# Two Helices on an Acid-Rimmed Hydrophobic Groove

This site sets a mixed problem. Leucines and aromatic rings on the target offer a greasy surface, but histidines within it want polar partners, and aspartates and glutamates crowd its edge. A binder must bury hydrophobic groups without stranding the polar ones.

The target is the EIIA component of an ascorbate-specific PTS system, part of a bacterial machinery that couples sugar uptake to phosphate transfer. Structures and outcomes alike are computed, not measured: each verdict on binding is a forecast drawn from a modelled interface.

Target sequence: MLESLIKKSLIRLGVEANNREEAIIKAATPLVEEGMIESRYIDAIIRSMNENGPYFVLLPSVALPHARPEEGALQNALGITCLTQPVVFGSQGNDPVKYIFTLSATNDGQHLESLANLSDLFEEPSFFEMLDKASDPQEVMDYLERNGEED

Starting binder sequence: MTDEEKNELLYKNLLKEKKEALKTKSFKEVIKEINELMQEKKDEALELLKENPEDWDTIIKKAYGVLKAIVRAKREVREYYKELAKANGLPSN

Here is the predicted structure of the unmutated complex.
């Protein structure tokens, strides 16, 4: 479930970035530091975005950057990054991005399952209201524990 | 048709169909139908990825586009239902 993918160390609140590439690097860096992805996974995300466009901007303000499992996904994990100022990614209709959910999945089945579970979480306005008010990653973990029990 | 055009049509048709379905089906039943469609599309994408690993980028991009369309329609069905419930003096949550 989503709760098993998320740790306090992968949550960054109040992040500043001036463009989409910087935003992706900053959002993915905690996953490198925690051993969830290799640094080349970040390069793969950026390469894919440049080649395929920002198709992973799934909802207004919400992006789910990711790369192929074999390009450096070491463990199943999810990073949560909230930007102080929204950043334009070039999405038609969903720009600018404020929330980045960096997905590491070690296989395609896990990738698609995690995507589906995240889409359900994103239907809850209270989740984003919590993210906007939170000052401590523990608040995010607490929210997820409460809502994980009811689903 | 381009993938973008296909996804826009999917979104519009799904939204229209499920709004109409709310006249005769419960909200839970309509949402269940949308979730079943999402599951079908997830299973199709996974099968394509297994059979065509070199086309990973194309398949994933298409899967995200399809999911985006379904999620968009589902969210608007929920909002439509909330407005119906409110207009009829029912709880909206």
């Amino acid at each position: 479930m989503l709760e098993s993918l998320i740790k306090k160390s992968l949550i960054r609140l109040g992040v500043e970035a001036n463009n989409r590439e910087e935003a992706i690097i900053k959002a993915a860096t905690p996953l490198v530091e925690e051993g969830m992805i290799e640094s080349r996974y970040i390069d793969a995300i950026i390469r894919s975005m440049n080649e395929n466009g920002p198709y992973f901007v799934l909802l207004p303000s919400v992006a789910l950057p990711h790369a192929r499992p074999e390009e450096g996904a070491l463990q199943n994990a999810l990073g949560i990054t909230c930007l102080t100022q929204p950043v334009v990614f070039g999405s038609q209709g969903n720009d600018p991005v404020k929330y980045i959910f960096t997905l590491s999945a070690t296989n395609d089945g896990q990738h698609l399952e995690s995507l589906a579970n995240l889409s359900d979480l994103f239907e809850e306005p209270s989740f984003f209201e919590m993210l906007d008010k939170a000052s401590d990653p523990q608040e995010v973990m607490d929210y997820l524990e409460r809502n994980g029990e009811e689903d | 048709m381009t993938d973008e055009e296909k996804n826009e049509l999917l979104y519009k048709n799904l939204l229209k169909e499920k709004k109409e379905a709310l006249k005769t089906k419960s909200f839970k039943e309509v949402i269940k139908e949308i979730n079943e469609l999402m599951q079908e599309k997830k299973d199709e994408a996974l099968e394509l990825l297994k059979e065509n690993p070199e086309d990973w980028d194309t398949i994933i991009k298409k899967a995200y586009g399809v999911l985006k369309a379904i999620v968009r329609a589902k969210r608007e069905v929920r909002e439509y239902y909330k407005e119906l419930a409110k207009a009829n003096g029912l709880p909206s949550n």

The binder is a 93-residue minibinder that uses two helices. On helix 2, Leu46 lies against the target's Asp108, Gly109 and Leu112. On helix 3, Trp56 covers the target's Ala67, Arg68, Pro69 and His111, while Tyr64 reaches the target's Tyr55, Phe56, His66 and Leu115. Farther along, Lys74 and Arg78 face the target's acids. Each trial edits the template, the best design so far; only edits that come out ahead are carried forward.

## Trial 1: M38I/L46V/D57Y/R75K

The edits are M38I and L46V on helix 2, and D57Y and R75K on helix 3. Together they fall far behind the template in the prediction. Asp57 had paired with the target's Arg68; Tyr57 instead lies against the target's Ser48 and Tyr55. Val46 only grazes the surface that Leu46 covered, though Lys75 gains a salt bridge with the target's Glu124. The binder also shifts in the model. A likely factor is the lost charge pairing at Arg68, but the four edits cannot be separated.

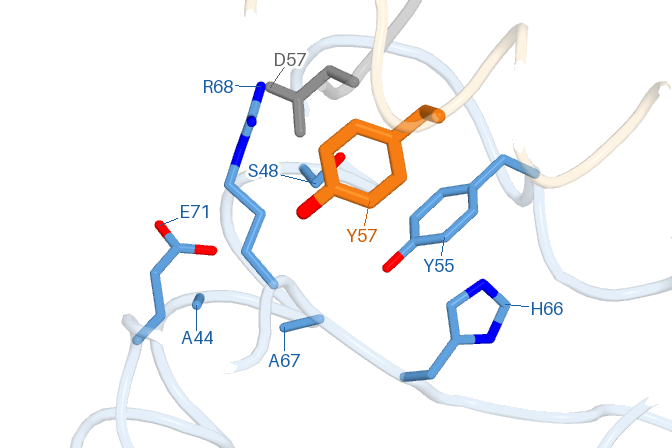
D57Y, with the old side chain in gray, the new one in orange and the target's residues, including Ser48, Tyr55 and Arg68, in blue. Here and below, any dashes link polar atoms that lie close in one sampled model; the description keeps to bonds found in a majority of the models.

## Trial 2: L46F/I60T/K68Y

This trial places L46F on helix 2 and I60T and K68Y on helix 3. The calculation strongly disfavors the set. Phe46 keeps the contacts of Leu46, and Tyr68 adds hydrogen bonds to the target's Asn94 and the backbone of its Leu58. Thr60, however, makes only slight contact with the target's His66 and His111, where Ile60 had rested firmly, and Tyr64 loses its hydrogen bond to His66. The smaller, more polar threonine probably gives up useful hydrophobic cover.

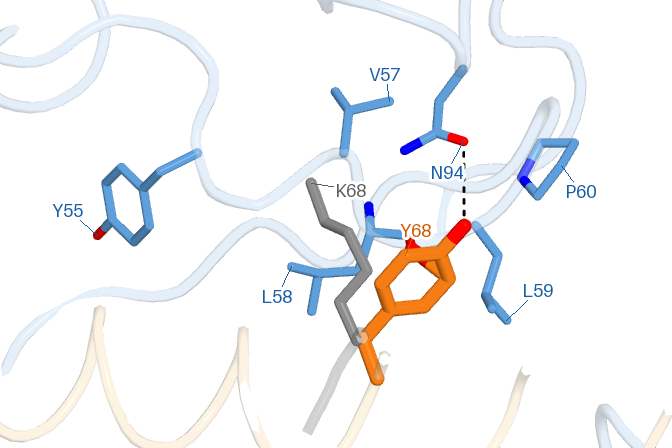
K68Y beside the target's Leu58, Leu59 and Asn94.

## Trial 3: L49E/Y64I/L67T/R75N

Here L49E changes helix 2, while Y64I, L67T and R75N change helix 3. Predicted affinity decreases sharply, and the model finds no trustworthy placement for the variant, so its new contacts cannot be read. In the template, Leu49 lies against the target's Asp108, Tyr64 hydrogen-bonds to the target's His66 and His111, and Leu67 covers the target's Leu58 and Leu115. One plausible problem is Glu49, which would bring negative charge toward an aspartate.

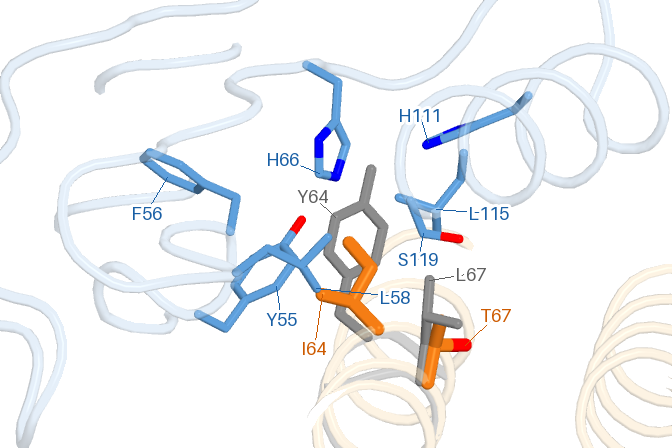
Y64I and L67T, with the variant laid onto the earlier design's pose, near the target's Tyr55, His66, His111 and Leu115.

## Trial 4: L46K/I60Q

The pair is L46K on helix 2 and I60Q on helix 3. It comes out far behind in the prediction, even though both new side chains find polar partners. Lys46 forms a salt bridge with the target's Glu113 but no longer covers Leu112; Gln60 hydrogen-bonds to the target's His66 but leaves His111. Nearby, Tyr64 loses its hydrogen bonds to both histidines. The new polar contacts may not repay the loss of hydrophobic burial.

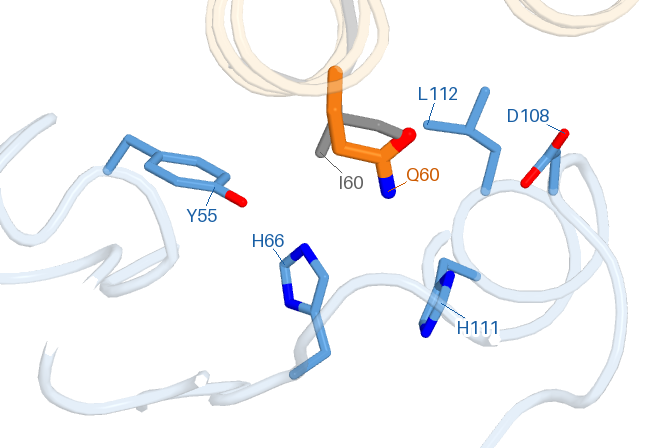
I60Q near the target's Tyr55, His66 and His111.

## Trial 5: A45G/L49Y/K74N/R78Y

The edits are A45G and L49Y on helix 2, with K74N and R78Y on helix 3. The result is a large predicted loss, again without a dependable placement to interpret. In the template, Lys74 forms salt bridges with the target's Asp120 and Glu123, and Arg78 pairs with the same glutamate. Asn74 and Tyr78 carry no positive charge, so weaker attraction to this acidic edge is a reasonable inference, though the helix 2 edits may contribute.

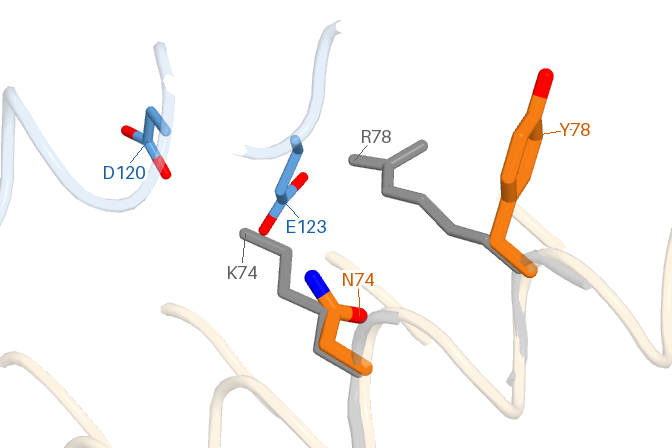
K74N and R78Y, with the variant laid onto the earlier design's pose, near the target's Asp120 and Glu123.

## Trial 6: N35R/V71L

N35R alters helix 2 and V71L alters helix 3. This pair comes out ahead in the prediction and becomes the template. Asn35 had no steady partner; Arg35 forms a salt bridge with the target's Asp120. Val71 touched the target's Leu59, whereas Leu71 also covers Leu58 and Ser119. Added positive charge beside an acid and a larger hydrophobic side chain beside leucines both suit their surroundings, but the trial does not divide the gain between them.

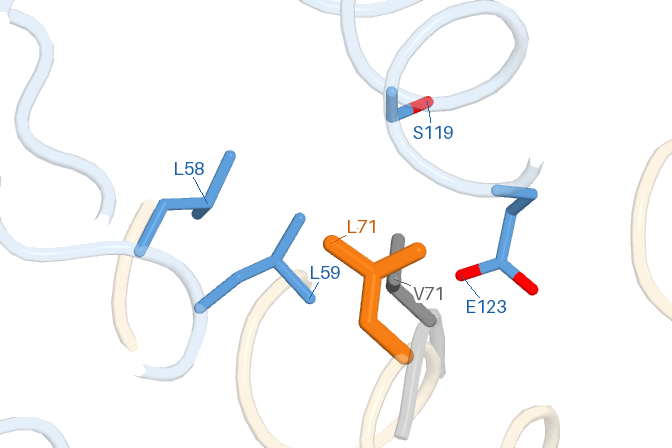
V71L beside the target's Leu58, Leu59 and Ser119.

## Trial 7: R35N/K42L/L46K/R75M

This set reverses one carried edit with R35N, adds K42L and L46K on helix 2, and places R75M on helix 3. Predicted affinity is essentially unchanged, so the template stays. Asn35 gives up the salt bridge with the target's Asp120. Leu42 trades contact with the target's Leu112 and Glu113 for Ala116, while Lys46 keeps Gly109 and Leu112 but leaves Asp108. Met75 retains only a light touch on Leu59. Gains and losses may offset one another; the contacts do not show which matter most.

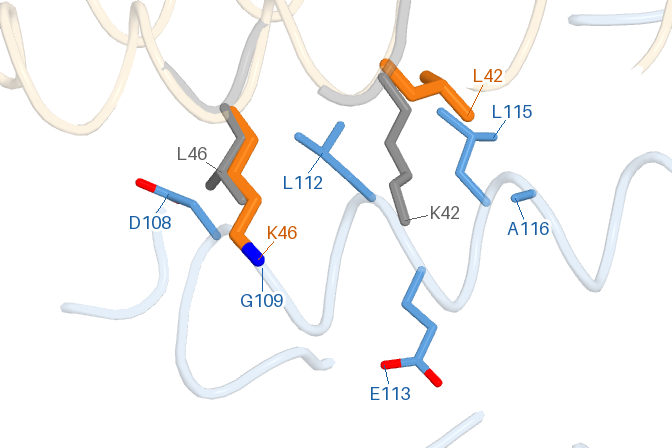
L46K and K42L near the target's Gly109, Leu112, Glu113 and Ala116.

## Trial 8: L46Q/D57N/K61Y/Y64F

L46Q lies on helix 2; D57N, K61Y and Y64F lie on helix 3. The combination is heavily disfavored by the calculation. Phe64 still covers the target's Tyr55, Phe56 and His66, but without tyrosine's hydroxyl it loses the hydrogen bonds to His66 and His111. Gln46 merely brushes Gly109, Tyr61 no longer hydrogen-bonds to the backbone of Asn52, and Asn57 has only faint contact with Arg68. Lost polar partners at the histidines offer one likely reason, alongside the other changes.

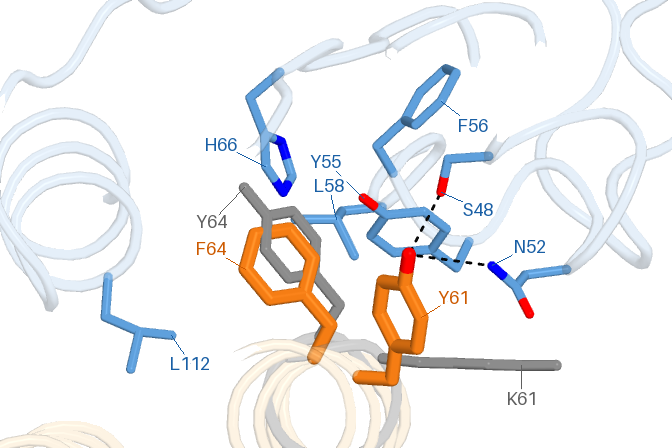
Y64F and K61Y near the target's Asn52, Tyr55, Phe56 and His66.

## Trial 9: Q39R/R75F

Q39R is on helix 2 and R75F on helix 3. Together they leave the prediction about level, and the template is kept. Arg39 forms a salt bridge with the target's Asp120, where Gln39 had no steady contact. Phe75 finds no lasting partner, although Arg75 had rested on the target's Leu59 and Pro60. Arg35 gains a salt bridge with Glu123 as Arg78 loses its own, so charge pairing at the acidic edge seems partly exchanged rather than simply added.

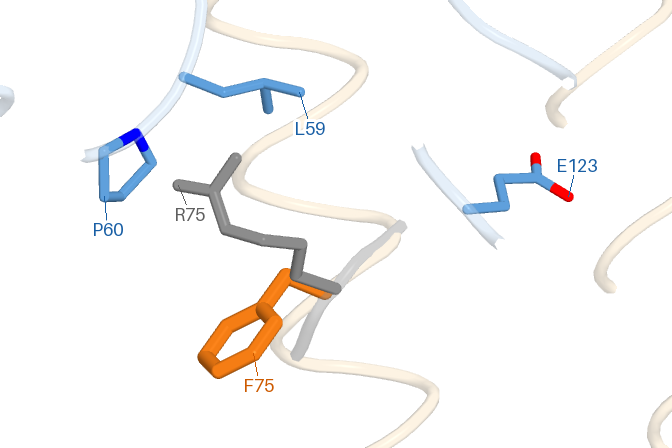
R75F near the target's Leu59, Pro60 and Glu123.

## Trial 10: K42R/A45K/L46F/L71P

Three edits, K42R, A45K and L46F, fall on helix 2, and L71P falls on helix 3. Predicted affinity decreases by a wide margin. Arg42 keeps the salt bridge with the target's Glu113, and Lys45 gains contact with Leu112, which Phe46 gives up. Pro71 leaves the target's Leu58 and Leu59 for Ser119 and Asp120, and Arg35 loses its salt bridge with Asp120. Proline generally disrupts helices, which probably hurts here.

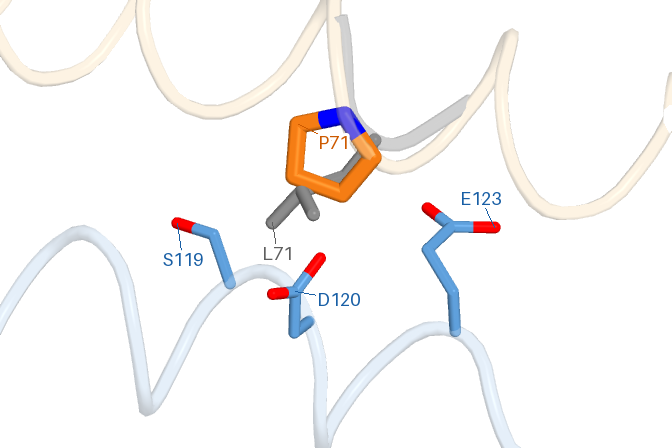
L71P, with the old binder laid onto the new pose, near the target's Ser119, Asp120 and Glu123.

## Trial 11: I31Q/Q39R/K74Y

The edits are I31Q and Q39R on helix 2 and K74Y on helix 3. The set is favored by the calculation and becomes the template. Gln31 hydrogen-bonds to the target's Glu123 and Glu124, where Ile31 had no steady contact. Arg39 pairs with Asp120, hydrogen-bonds to Asn117 and lies against Ala116. Tyr74 replaces lysine's salt bridge with a hydrogen bond to the backbone of Glu123. Arg35 now also pairs with Glu123 and Glu124. More polar partners along the acidic edge plausibly explain the gain, without singling out one edit.

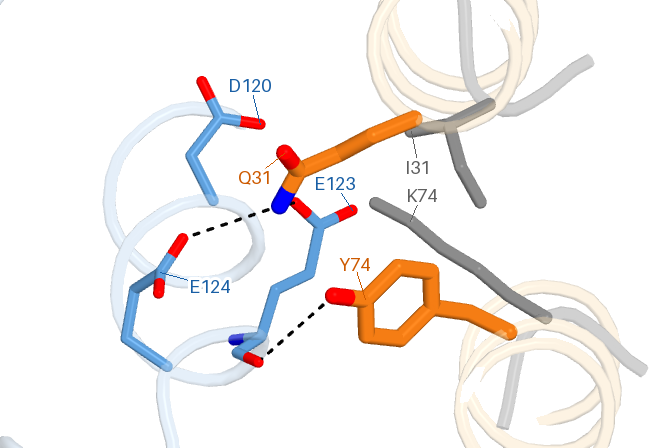
K74Y and I31Q near the target's Asp120, Glu123 and Glu124.

## Trial 12: K61R/Y74M

Both edits, K61R and Y74M, sit on helix 3. The prediction barely distinguishes the result from the template, which stays. Arg61 keeps contact with the target's Asn52 and Tyr55, now hydrogen-bonding to the side chain of Asn52 rather than its backbone. Met74 still rests on Glu123 but cannot make tyrosine's hydrogen bond. Arg78 gains salt bridges with Glu123 and Glu124, which may compensate.

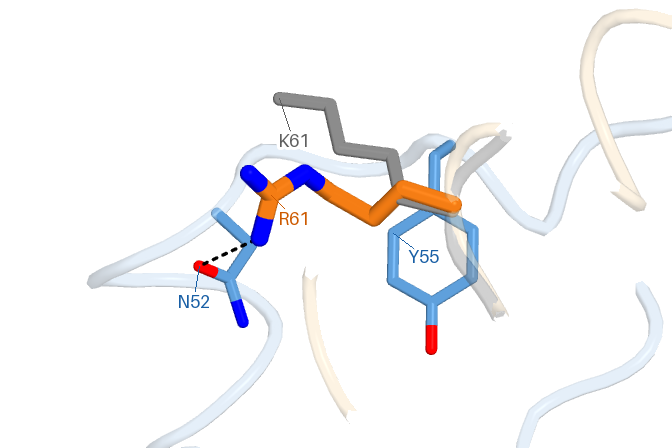
K61R beside the target's Asn52 and Tyr55.

## Trial 13: L49M/L71F/R78N

L49M is on helix 2, with L71F and R78N on helix 3. The trio falls far behind in the prediction. Met49 keeps the target's Asp108 and adds Leu112, while Phe71 keeps the contacts of Leu71 with Leu58, Leu59 and Ser119. Asn78 loses Arg78's contact with Pro125, and Gln31 loses its hydrogen bonds to Glu123 and Glu124. The direct contacts alone do not explain so large a drop.

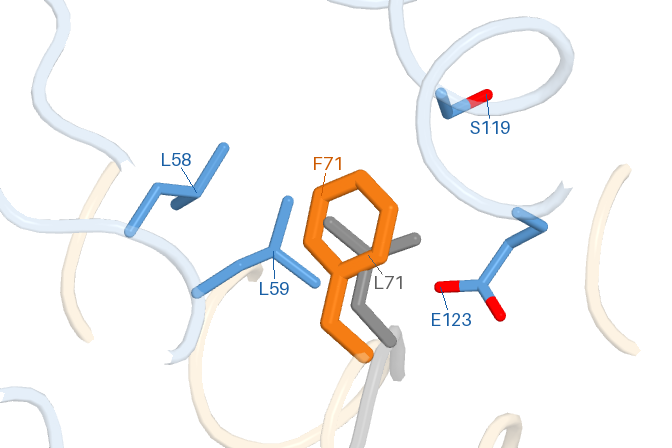
L71F beside the target's Leu58, Leu59 and Ser119.

## Trial 14: I60V/L67M

I60V and L67M both change helix 3. There is no meaningful movement in predicted affinity, so neither edit is carried forward. Val60 touches the target's Tyr55 and His111 more lightly than Ile60. Met67 keeps Leu115 but leaves Leu58 and Ser119. Meanwhile, Met38 gains contact with Ala116, and Tyr64 gains packing against His111. These hydrophobic replacements appear tolerable together, perhaps because neighboring contacts make up the difference.

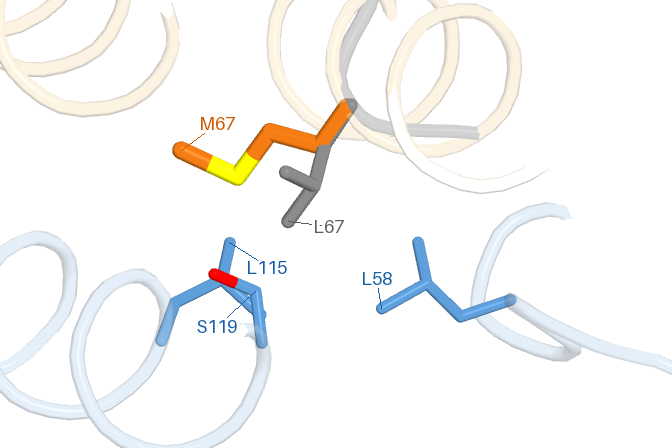
L67M near the target's Leu58, Leu115 and Ser119.

## Trial 15: D57I/Y64V/L71I

D57I, Y64V and L71I all lie on helix 3. They bring a large predicted loss. Ile57 lacks the charge with which Asp57 paired with the target's Arg68. Val64 keeps Tyr55 but abandons Phe56, His66 and Leu115, along with both histidine hydrogen bonds. Ile71 retains Leu59 and Ser119 but not Leu58. The loss of polar groups at Arg68 and the histidines is a likely contributor, though the edits remain entangled.

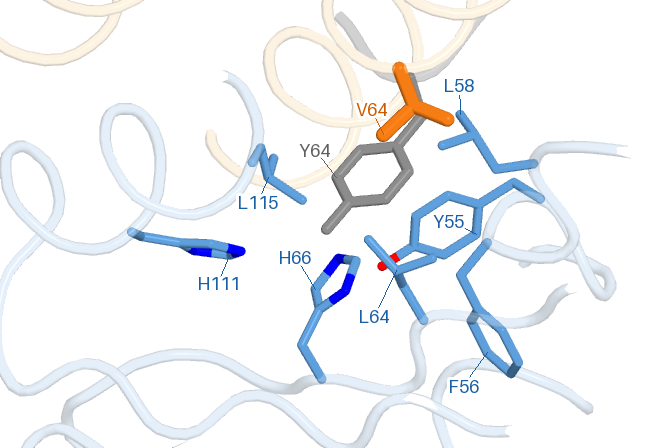
Y64V near the target's Tyr55, Phe56, His66, His111 and Leu115.

## Trial 16: R39L/I60V/A63N/L71V

R39L alters helix 2, and I60V, A63N and L71V alter helix 3. Their combination comes out far behind in the prediction. Leu39 grazes the target's Ala116 and loses the partnerships with Asn117 and Asp120. Val71 keeps only Leu59 from its leucine predecessor's contacts, Val60 touches its surroundings lightly, and Asn63 adds little. Gln31 also loses its hydrogen bonds to Glu123 and Glu124. Losing positive charge near Asp120 probably contributes.

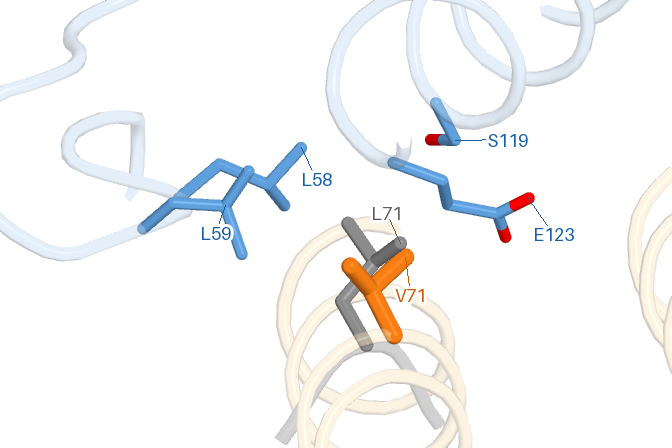
L71V beside the target's Leu58, Leu59 and Ser119.

## Trial 17: K42L/A45V/L67A/R75F

K42L and A45V change helix 2; L67A and R75F change helix 3. Predicted affinity increases, and the set becomes the template. Leu42 gives up a salt bridge with the target's Glu113 but covers Leu115 and Ala116. Val45 retains contact with Leu112. The smaller Ala67 keeps Leu115 while leaving Leu58 and Ser119, and Phe75 rests on Leu59 and Glu123. Greater hydrophobic cover from Leu42 and Phe75 may outweigh the losses, but no single edit earns the credit.

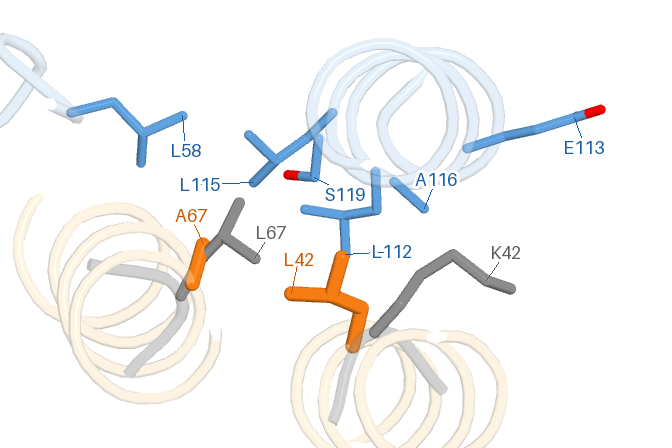
K42L and L67A near the target's Leu58, Glu113, Leu115 and Ala116.

## Trial 18: D57N/I60L/L71K/Y74W

All four edits, D57N, I60L, L71K and Y74W, lie on helix 3. The calculation places them far behind the template and yields no reliable arrangement at the interface. In the template, Leu71 covers the target's Leu58, Leu59 and Ser119, while Tyr74 hydrogen-bonds to the backbone of Glu123. Lys71 would bring charge to a largely hydrophobic patch, a plausible liability, but the separate effects cannot be resolved.

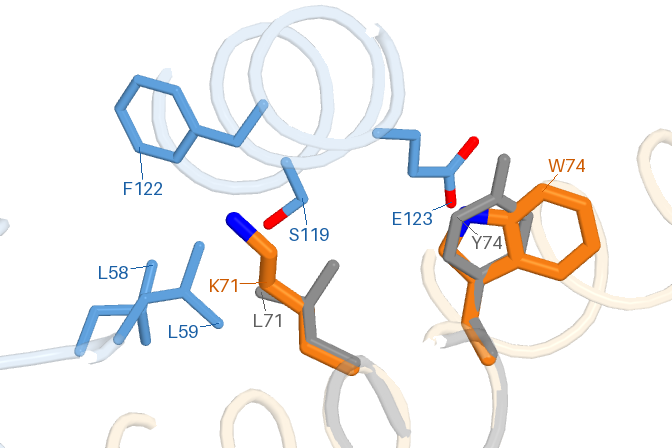
L71K and Y74W, with the variant laid onto the earlier design's pose, near the target's Leu58, Leu59, Ser119 and Glu123.

## The resulting design

The best design is the one from Trial 17, which the prediction places far ahead of the starting binder.

Final binder sequence: MTDEEKNELLYKNLLKEKKEALKTKSFKEVQKEIRELMREKLDEVLELLKENPEDWDTIIKKAYGVAKAILRAYFEVREYYKELAKANGLPSN

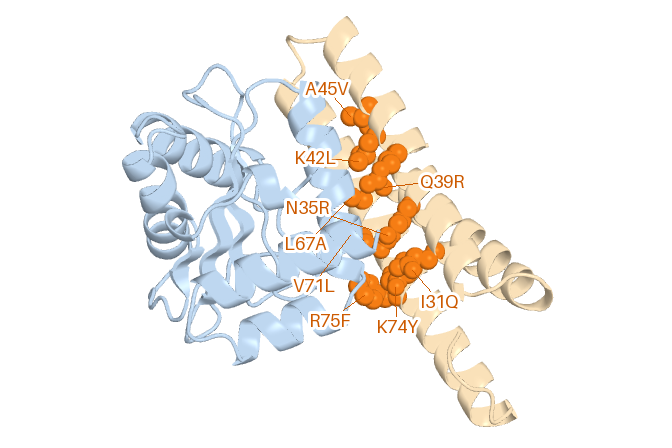
The whole final complex, with the target in pale blue, the binder in pale orange and the side chains that differ from the start as orange spheres.

## What this target wants from a binder

The predictions favor a hydrophobic core with polar groups placed where they find partners. On helix 2, Leu46 and Leu49 serve the region around the target's Asp108 and Leu112, with Leu42 and Val45 extending the cover. Lysine at 46 is tolerated in one combination but not another, so leucine is a preference, not a proven requirement.

On helix 3, Trp56 holds the Arg68 and His111 region and is never edited. Tyr64 supplies both an aromatic surface and hydrogen bonds to the target's histidines; isoleucine, phenylalanine and valine there all appear in strongly disfavored sets. Ile60 favors a hydrophobic side chain, with valine acceptable in one pairing. Leu71 suits the target's Leu58 and Leu59, although phenylalanine's poor showing, despite the same contacts, warns that contact alone is not enough.

At the acidic edge, Arg35 and Arg39 offer positive charge, and Gln31 and Tyr74 offer hydrogen bonds. Position 74 also tolerates methionine in one pairing, so tyrosine is not strictly required.

The safer course is to avoid proline or charge at 71, negative charge at 49, and the loss of Tyr64's hydroxyl. These cautions stay provisional, because every trial combines edits.